# Shaping a minibinder against a MoaD/ThiS family protein

The target, a MoaD/ThiS family protein from Chloroflexota: MKVSVEFYGQSRIISGTASIDLEIFEEPEISSNVLCRYLVEKLPALLDTVISCDTDMVLPSYMCNLNGYSFVGQNFKVSNGDTVLVIPSQSGG

The starting design, a helical minibinder of 67 residues: DLLNKLKKYLSESDAERAVSIVEKYGLESTKRALTEVLKIAKRYKSKKVAHRAARAVLEHIEELAAQ

The two are predicted to dock like this:
Amino acid sequence: MKVSVEFYGQSRIISGTASIDLEIFEEPEISSNVLCRYLVEKLPALLDTVISCDTDMVLPSYMCNLNGYSFVGQNFKVSNGDTVLVIPSQSGG
Amino acid sequence: DLLNKLKKYLSESDAERAVSIVEKYGLESTKRALTEVLKIAKRYKSKKVAHRAARAVLEHIEELAAQ
Repeated sequence: MKVSVEFYGQSRIISGTASIDLEIFEEPEISSNVLCRYLVEKLPALLDTVISCDTDMVLPSYMCNLNGYSFVGQNFKVSNGDTVLVIPSQSGG
Repeated sequence: DLLNKLKKYLSESDAERAVSIVEKYGLESTKRALTEVLKIAKRYKSKKVAHRAARAVLEHIEELAAQ
């Protein structure tokens, strides 16, 4: 499956990129925890700055949006063709 | 500019409404601004339209915050 992750605000600076594309073979769906582990593997700077090493979840200073459609909590599922938008929880910082 | 980016995916009137929403709420609440713009974009029943509108809005809010 293919999943894209886009970084907004400070997470873009921390990760050093606006987005990353992940290809995860033989998986029709993965959990947000699995997604976060792939993200940290590819972008180590995200560890404990955007993604918690203890929970494999995006930190509360960020929120996630699926496909520009819905805001989701820290636990969600992603499927082939999904884009996850990582957005700061507050505009000012 | 945001209007021109949104006109690629939304009607001119919808793009103008979306710009007004972002100007009103964008610096105070990214979530509220994006939520309101998405109400407009979802009428097009297209993941691509919603995603592109969301991206344009988020990039614009970052530019405003950097000023």

The site is mostly β-strand and loop. It offers hydrophobic side chains (Y8, M63, F71, L85, I87), charged ones (E6, R12, D82) and a polar stretch from N65 to Y69. The binder meets it with its third helix, which lies against the target's M63, G68, Y69 and F71, and its fourth, which runs from the target's Y69 past E6 and Y8 to R12.

Structures and binding changes alike are computed, reflecting how a prediction model rates each variant's interface rather than any measurement. Each mutant is built from and compared with the baseline, the best design so far.

## 1. E28P and R55K

With E28P and R55K, predicted affinity is essentially unchanged, and the baseline stays. The binder's R55 forms a salt bridge with the target's E6, whereas the shorter lysine only grazes E6 and Y8. P28 adds a backbone hydrogen bond to the target's S91, where E28 had no lasting contact. Either the salt bridge is dispensable or the new bond offsets its loss.

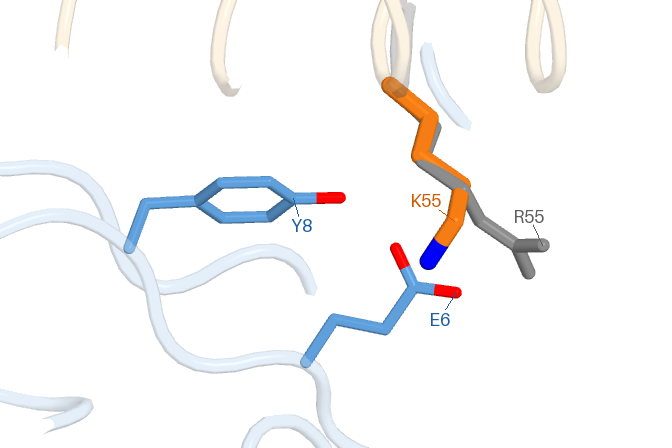
R55K beside the target's E6 and Y8, with the old side chain in gray, the new one in orange and target residues in blue. Each close-up shows one of several predicted models, with close polar atoms joined by dashes; the discussion ignores those that don't recur across predictions.

## 2. E28D, A54P and R55Y

Together, E28D, A54P and R55Y are predicted to be severely damaging. The binder can no longer be placed reliably. Position 54 lies within helix 4, close to the target's G68 and L85, and proline there may distort the helix. Tyrosine also removes the charge facing the target's E6.

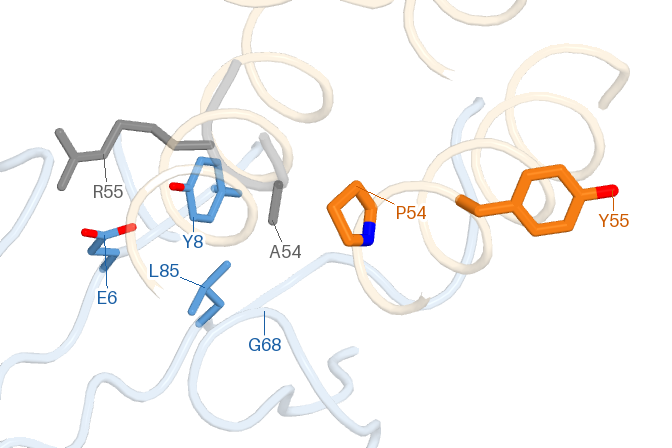
R55Y and A54P laid onto the baseline's pose, with the target's E6, Y8, G68 and L85.

## 3. K31R, L34I and A50L

Predicted affinity falls steeply with K31R, L34I and A50L, and no convincing complex emerges. All three alter packing residues: the binder's K31 rests on the target's M63 and F71, L34 on F71, and A50 on Y69. Leucine may need more room than alanine's position offers, though any of the three could contribute.

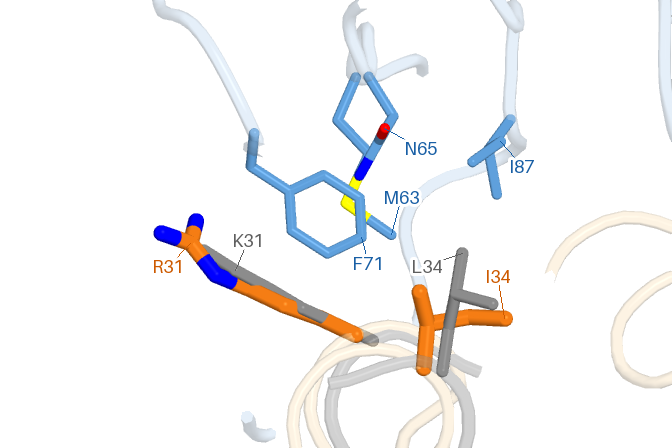
K31R and L34I near the target's M63, N65, F71 and I87.

## 4. L27Q, S46L and H51N

The mutant carrying L27Q, S46L and H51N ranks far lower. Its position on the target is uncertain. The binder's L27 and S46 had little or no contact to lose, but H51 hydrogen-bonds to the target's E6 and packs against E6 and T83. Losing that ring is the likeliest explanation.

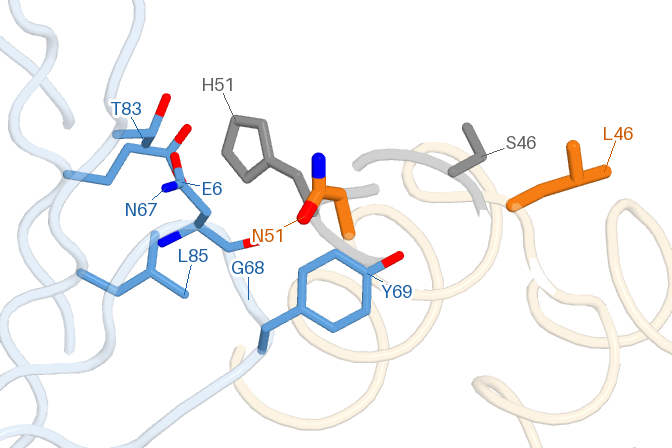
H51N and S46L with the target's E6, N67, G68, Y69, T83 and L85.

## 5. L34F and E62A

Combining L34F with E62A is predicted to diminish binding. Phenylalanine reaches beyond the target's F71 to N65 and I87, but the binder's K31 loses its packing on F71, and L38 its packing on G68. Alanine gives up everything E62 did: a salt bridge to the target's R12, a hydrogen bond to the G9 backbone and packing on Y8. The larger ring evidently does not make up for these losses.

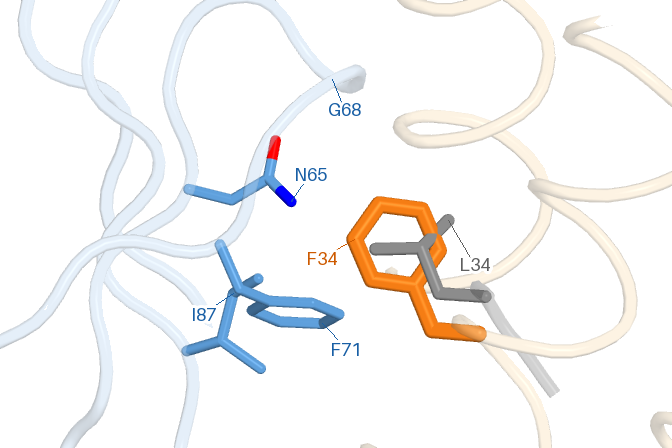
L34F among the target's N65, G68, F71 and I87.

## 6. L27V and E28L

L27V and E28L are predicted to be tolerated, with no gain that would displace the baseline. Both sit in helix 2, where the new side chains only brush the target's tail around S91. The old ones did little more, so extra hydrophobicity probably has nothing much to work on.

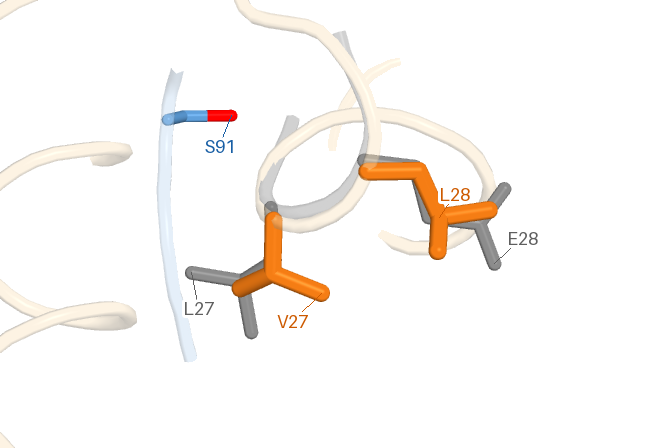
L27V and E28L near the target's S91.

## 7. K47W, H51Y and E59D

K47W, H51Y and E59D send the design far down the ranking. No dependable binding arrangement is found. The binder's K47 and E59 touched the target only lightly, but tryptophan brings bulk to the polar patch at the target's N67 and D82. Tyrosine may also be unable to reproduce histidine's hydrogen bond to the target's E6.

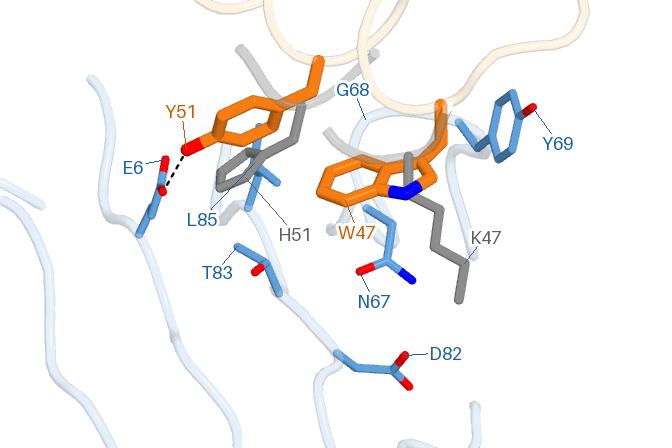
H51Y and K47W with the target's E6, N67, G68, Y69, D82, T83 and L85.

## 8. G26Q and L34I

Predicted affinity is lower with G26Q and L34I. Isoleucine still packs against the target's F71, glutamine skims S91, and the binder's H51 even gains packing on L85, so the contacts do not explain the decline. The complex does hold together, suggesting that L34I alone was not behind the collapse of mutant 3.

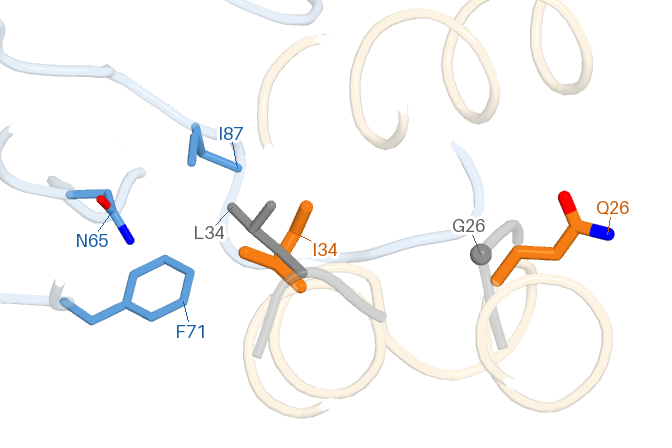
L34I and G26Q, with the target's N65, F71 and I87.

## 9. K45G, S46D and H51R

The set K45G, S46D and H51R is predicted to be damaging. The two loop replacements gain only glancing contact with the target's Y69. Arginine at 51 keeps the packing on the target's T83 but loses both the hydrogen bond and the packing with E6. Its charge would seem to suit a glutamate, so geometry may matter more here.

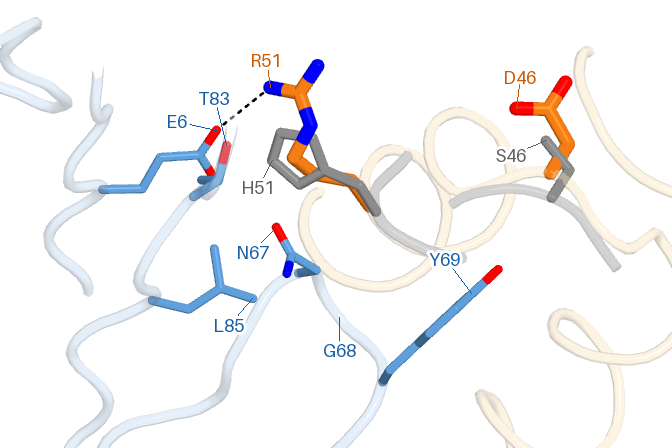
H51R and S46D with the target's E6, N67, G68, Y69, T83 and L85.

## 10. L27M and A54S

L27M with A54S is predicted to boost binding, and this mutant becomes the baseline. The binder's A54 hardly reached the target's G68 and L85, while serine packs against G68 and hydrogen-bonds to its backbone. Glycine leaves its backbone accessible, which suits a small polar partner. M27 makes no lasting contact, so serine is the more plausible contributor.

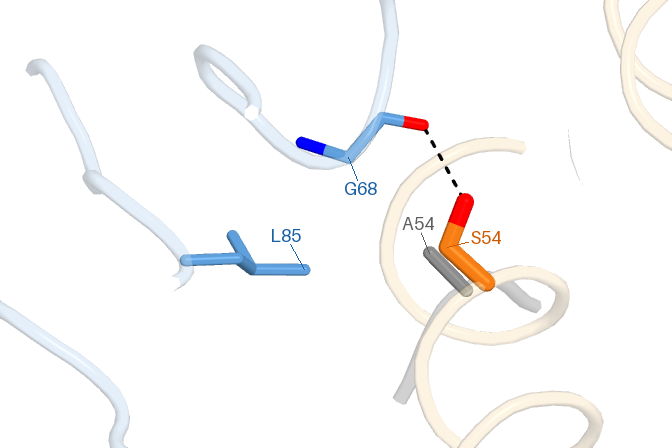
A54S beside the target's G68 and L85.

## 11. E12K, L38N and A65R

Predicted affinity rises sharply with E12K, L38N and A65R, and all three are carried forward. In the previous baseline, the binder's L38 only skims the target's N65, G68 and Y69. Asparagine hydrogen-bonds to N65 and the G68 backbone and packs against G68 and Y69. An amide can both donate and accept hydrogen bonds, a good match for this polar stretch.

The neighbors adjust too. The binder's K47 gains a salt bridge to the target's D82, A50 packs against G68, and H51 forms a backbone-to-backbone hydrogen bond with N67. The binder's K42 loses its hydrogen bond to the Y69 backbone, and S54 lets go of G68. With the binder's K12 away from the interface and R65 just grazing the target's Q90, N38 is the likely driver, though it is not tested alone.

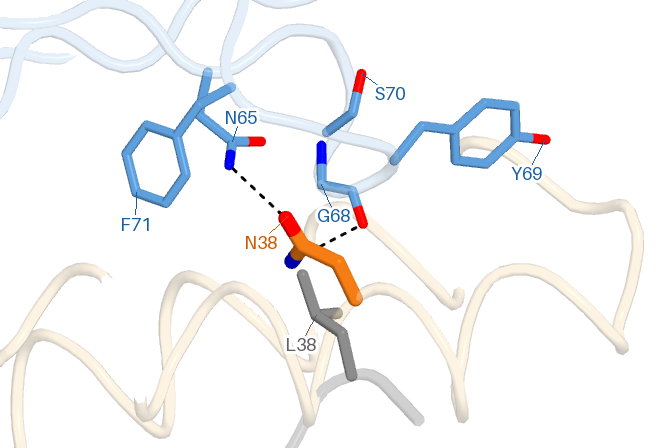
L38N against the target's N65, G68, Y69, S70 and F71.

## 12. N38G and R55Q

The pair N38G and R55Q ranks much lower than the new baseline. Glycine retains only a faint touch on the target's G68, and glutamine trades the salt bridge to E6 for a hydrogen bond. The binder's K42 regains its bond to the Y69 backbone and E62 packs on Y8, to little avail. Since mutant 1 coped without that salt bridge, the missing amide at 38 probably matters more.

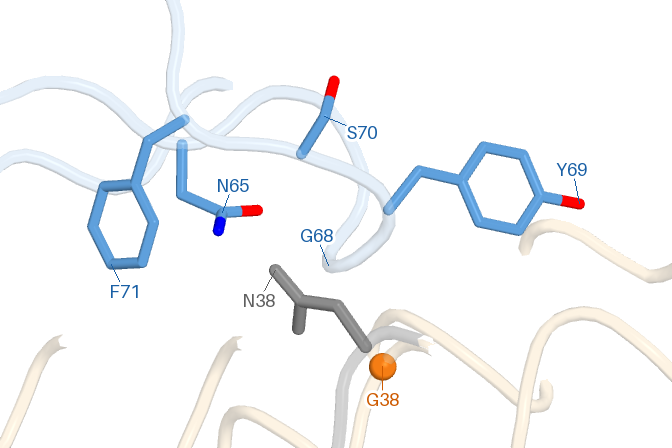
N38G with the target's N65, G68, Y69, S70 and F71.

## 13. N38D, A50D and L58M

N38D, A50D and L58M are predicted to diminish binding drastically. The binder finds no well-defined placement. Aspartate resembles asparagine in shape but cannot donate a side-chain hydrogen bond, and the two new carboxylates would crowd negative charge against the target's G68 and Y69. Methionine also alters the side chain resting on the target's Y8 and I87.

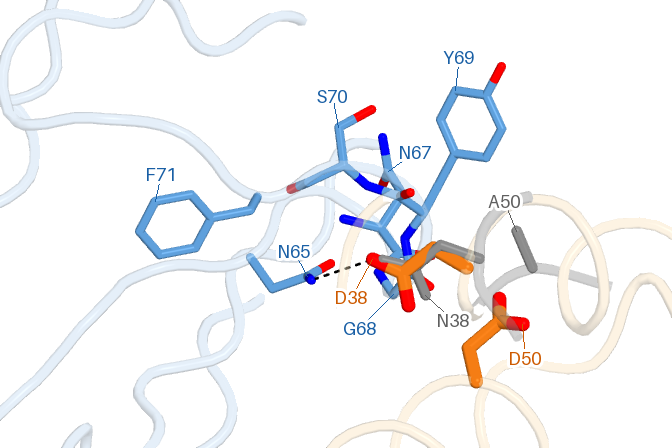
N38D and A50D near the target's N65, N67, G68, Y69, S70 and F71.

## 14. A50T, H51N and R65T

With A50T, H51N and R65T, predicted affinity falls a long way. Threonine at 50 keeps the target's Y69 but loses G68, N51 gives up histidine's hold on E6, T83 and the N67 backbone, and T65 makes no steady contact. The binder's unchanged N38 also loses its hydrogen bonds, hinting that it depends on the fit of helix 4. Hydrogen bonds regained by the binder's T30, K42 and S54 do not compensate.

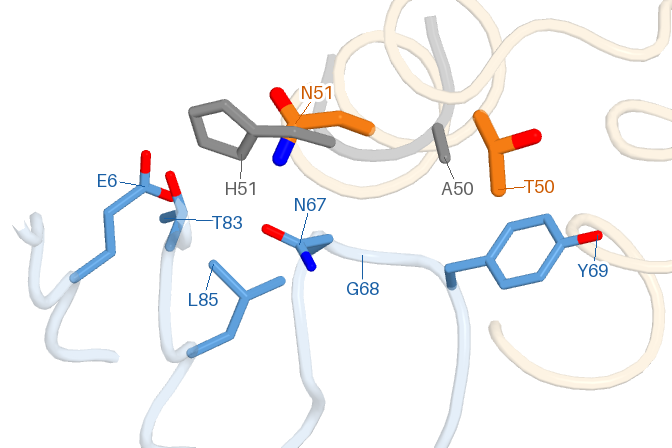
H51N and A50T with the target's E6, N67, G68, Y69, T83 and L85.

## 15. L34N and E62K

Predicted affinity is far lower for L34N plus E62K, and the modelled complex is unreliable. Asparagine puts a polar group where leucine packed on the target's F71. Lysine puts a positive charge where glutamate paired with the target's R12 and bonded to the G9 backbone. Either mismatch could be enough.

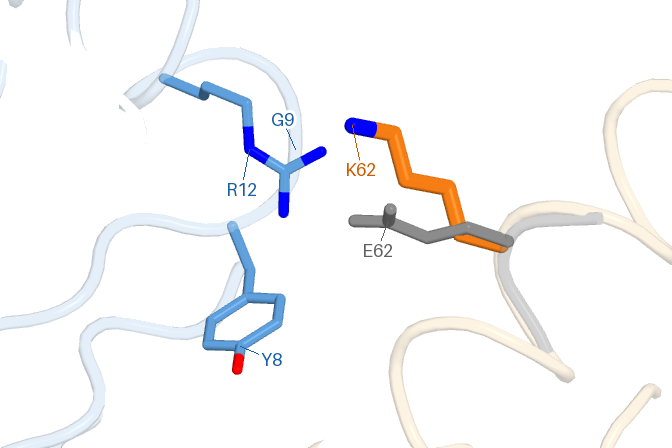
E62K laid onto the baseline's pose, with the target's Y8, G9 and R12.

## 16. K47Q, A50L and L58F

The combination of K47Q, A50L and L58F is predicted to be highly damaging. As in mutant 3, which shares A50L, the binder has no clear placement. Glutamine cannot keep the salt bridge to the target's D82, while the other two replacements add bulk against G68 and Y69 and against Y8 and I87, where space may be tight.

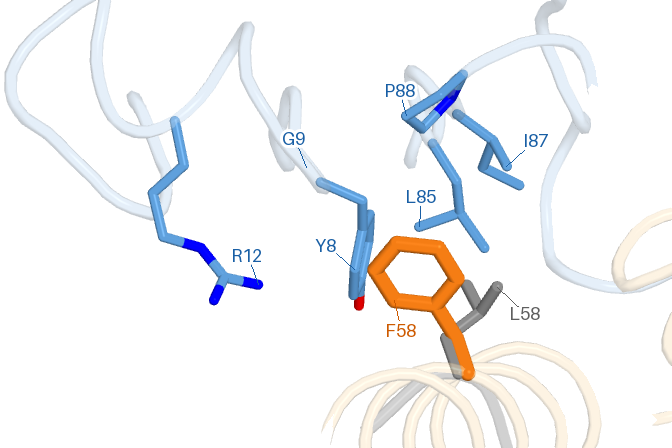
L58F laid onto the baseline's pose, with the target's Y8, G9, R12, L85, I87 and P88.

## 17. A50H and L58V

A50H and L58V produce a mutant that ranks far lower. Histidine still packs on the target's G68 and Y69, so a larger residue can make these contacts, although perhaps at a cost. The shorter valine keeps the target's Y8 but no longer reaches I87, and the binder's E62 loses its salt bridge to R12. That end of helix 4 appears to loosen.

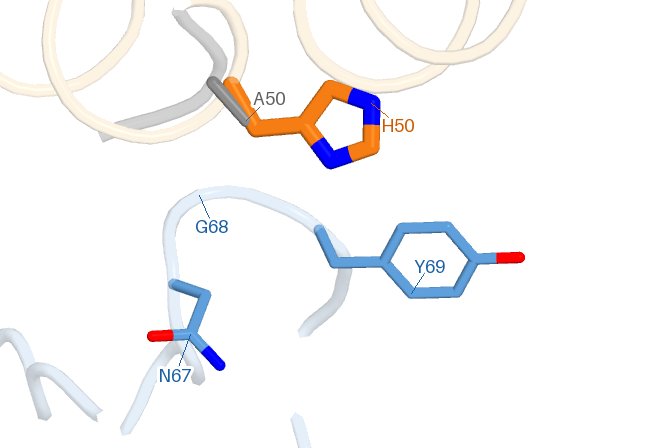
A50H beside the target's N67, G68 and Y69.

## 18. N38T, K45F and H51S

Predicted affinity falls heavily with N38T, K45F and H51S. Threonine preserves the hydrogen bond to the target's G68 backbone but not the one to N65. Serine merely brushes the target's N67, abandoning E6 and T83, and F45 finds no lasting partner. The binder's K42 and K47 pick up contacts with Y69, but these seem a poor substitute.

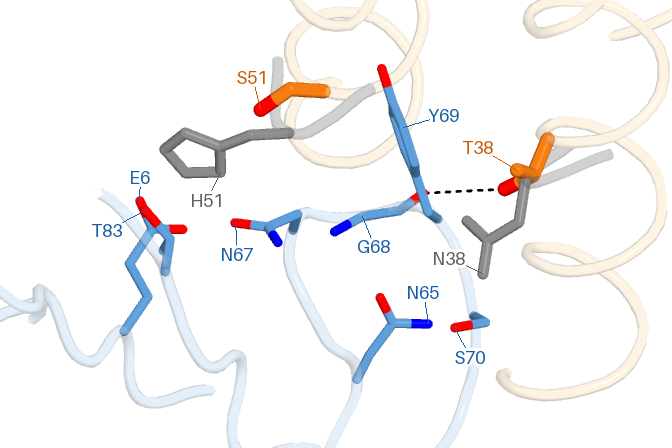
N38T and H51S with the target's E6, N65, N67, G68, Y69, S70 and T83.

## The resulting design

The best design overall is mutant 11: DLLNKLKKYLSKSDAERAVSIVEKYGMESTKRALTEVNKIAKRYKSKKVAHRASRAVLEHIEELRAQ

It carries E12K, L27M, L38N, A54S and A65R, ranks far higher than the start and has a confidently predicted interface.

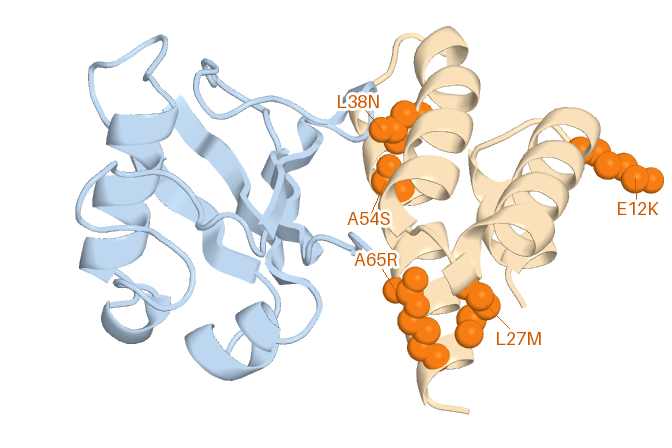
The whole final complex, with the target in pale blue, the binder in pale orange and side chains that differ from the start as orange spheres.

## What this target wants

Every mutant combines replacements, so preferences at single positions are inferences. At the center, the predictions favor polar partners for the target's N65 to Y69 stretch: asparagine at binder position 38, with a small alanine at 50 alongside. Histidine at 51 links that stretch to the target's E6 and T83, and every mutant replacing it ranks lower. Serine at 54 accompanies a gain, though its hydrogen bond does not persist.

On either side, the predictions favor leucine at 34 against the target's F71 and at 58 against Y8 and I87, with K31 packing on M63 and F71 and K42 on Y69. Complementary charges complete the interface: the binder's K47 with the target's D82, E62 with R12 and, less strictly, R55 with E6. Binder positions 27 and 28 look permissive.

The predictions argue against proline within helix 4, larger or charged residues at 50, a change of size or shape at 58, a polar residue at 34, and giving up the amide at 38, the histidine at 51 or the negative charge at 62.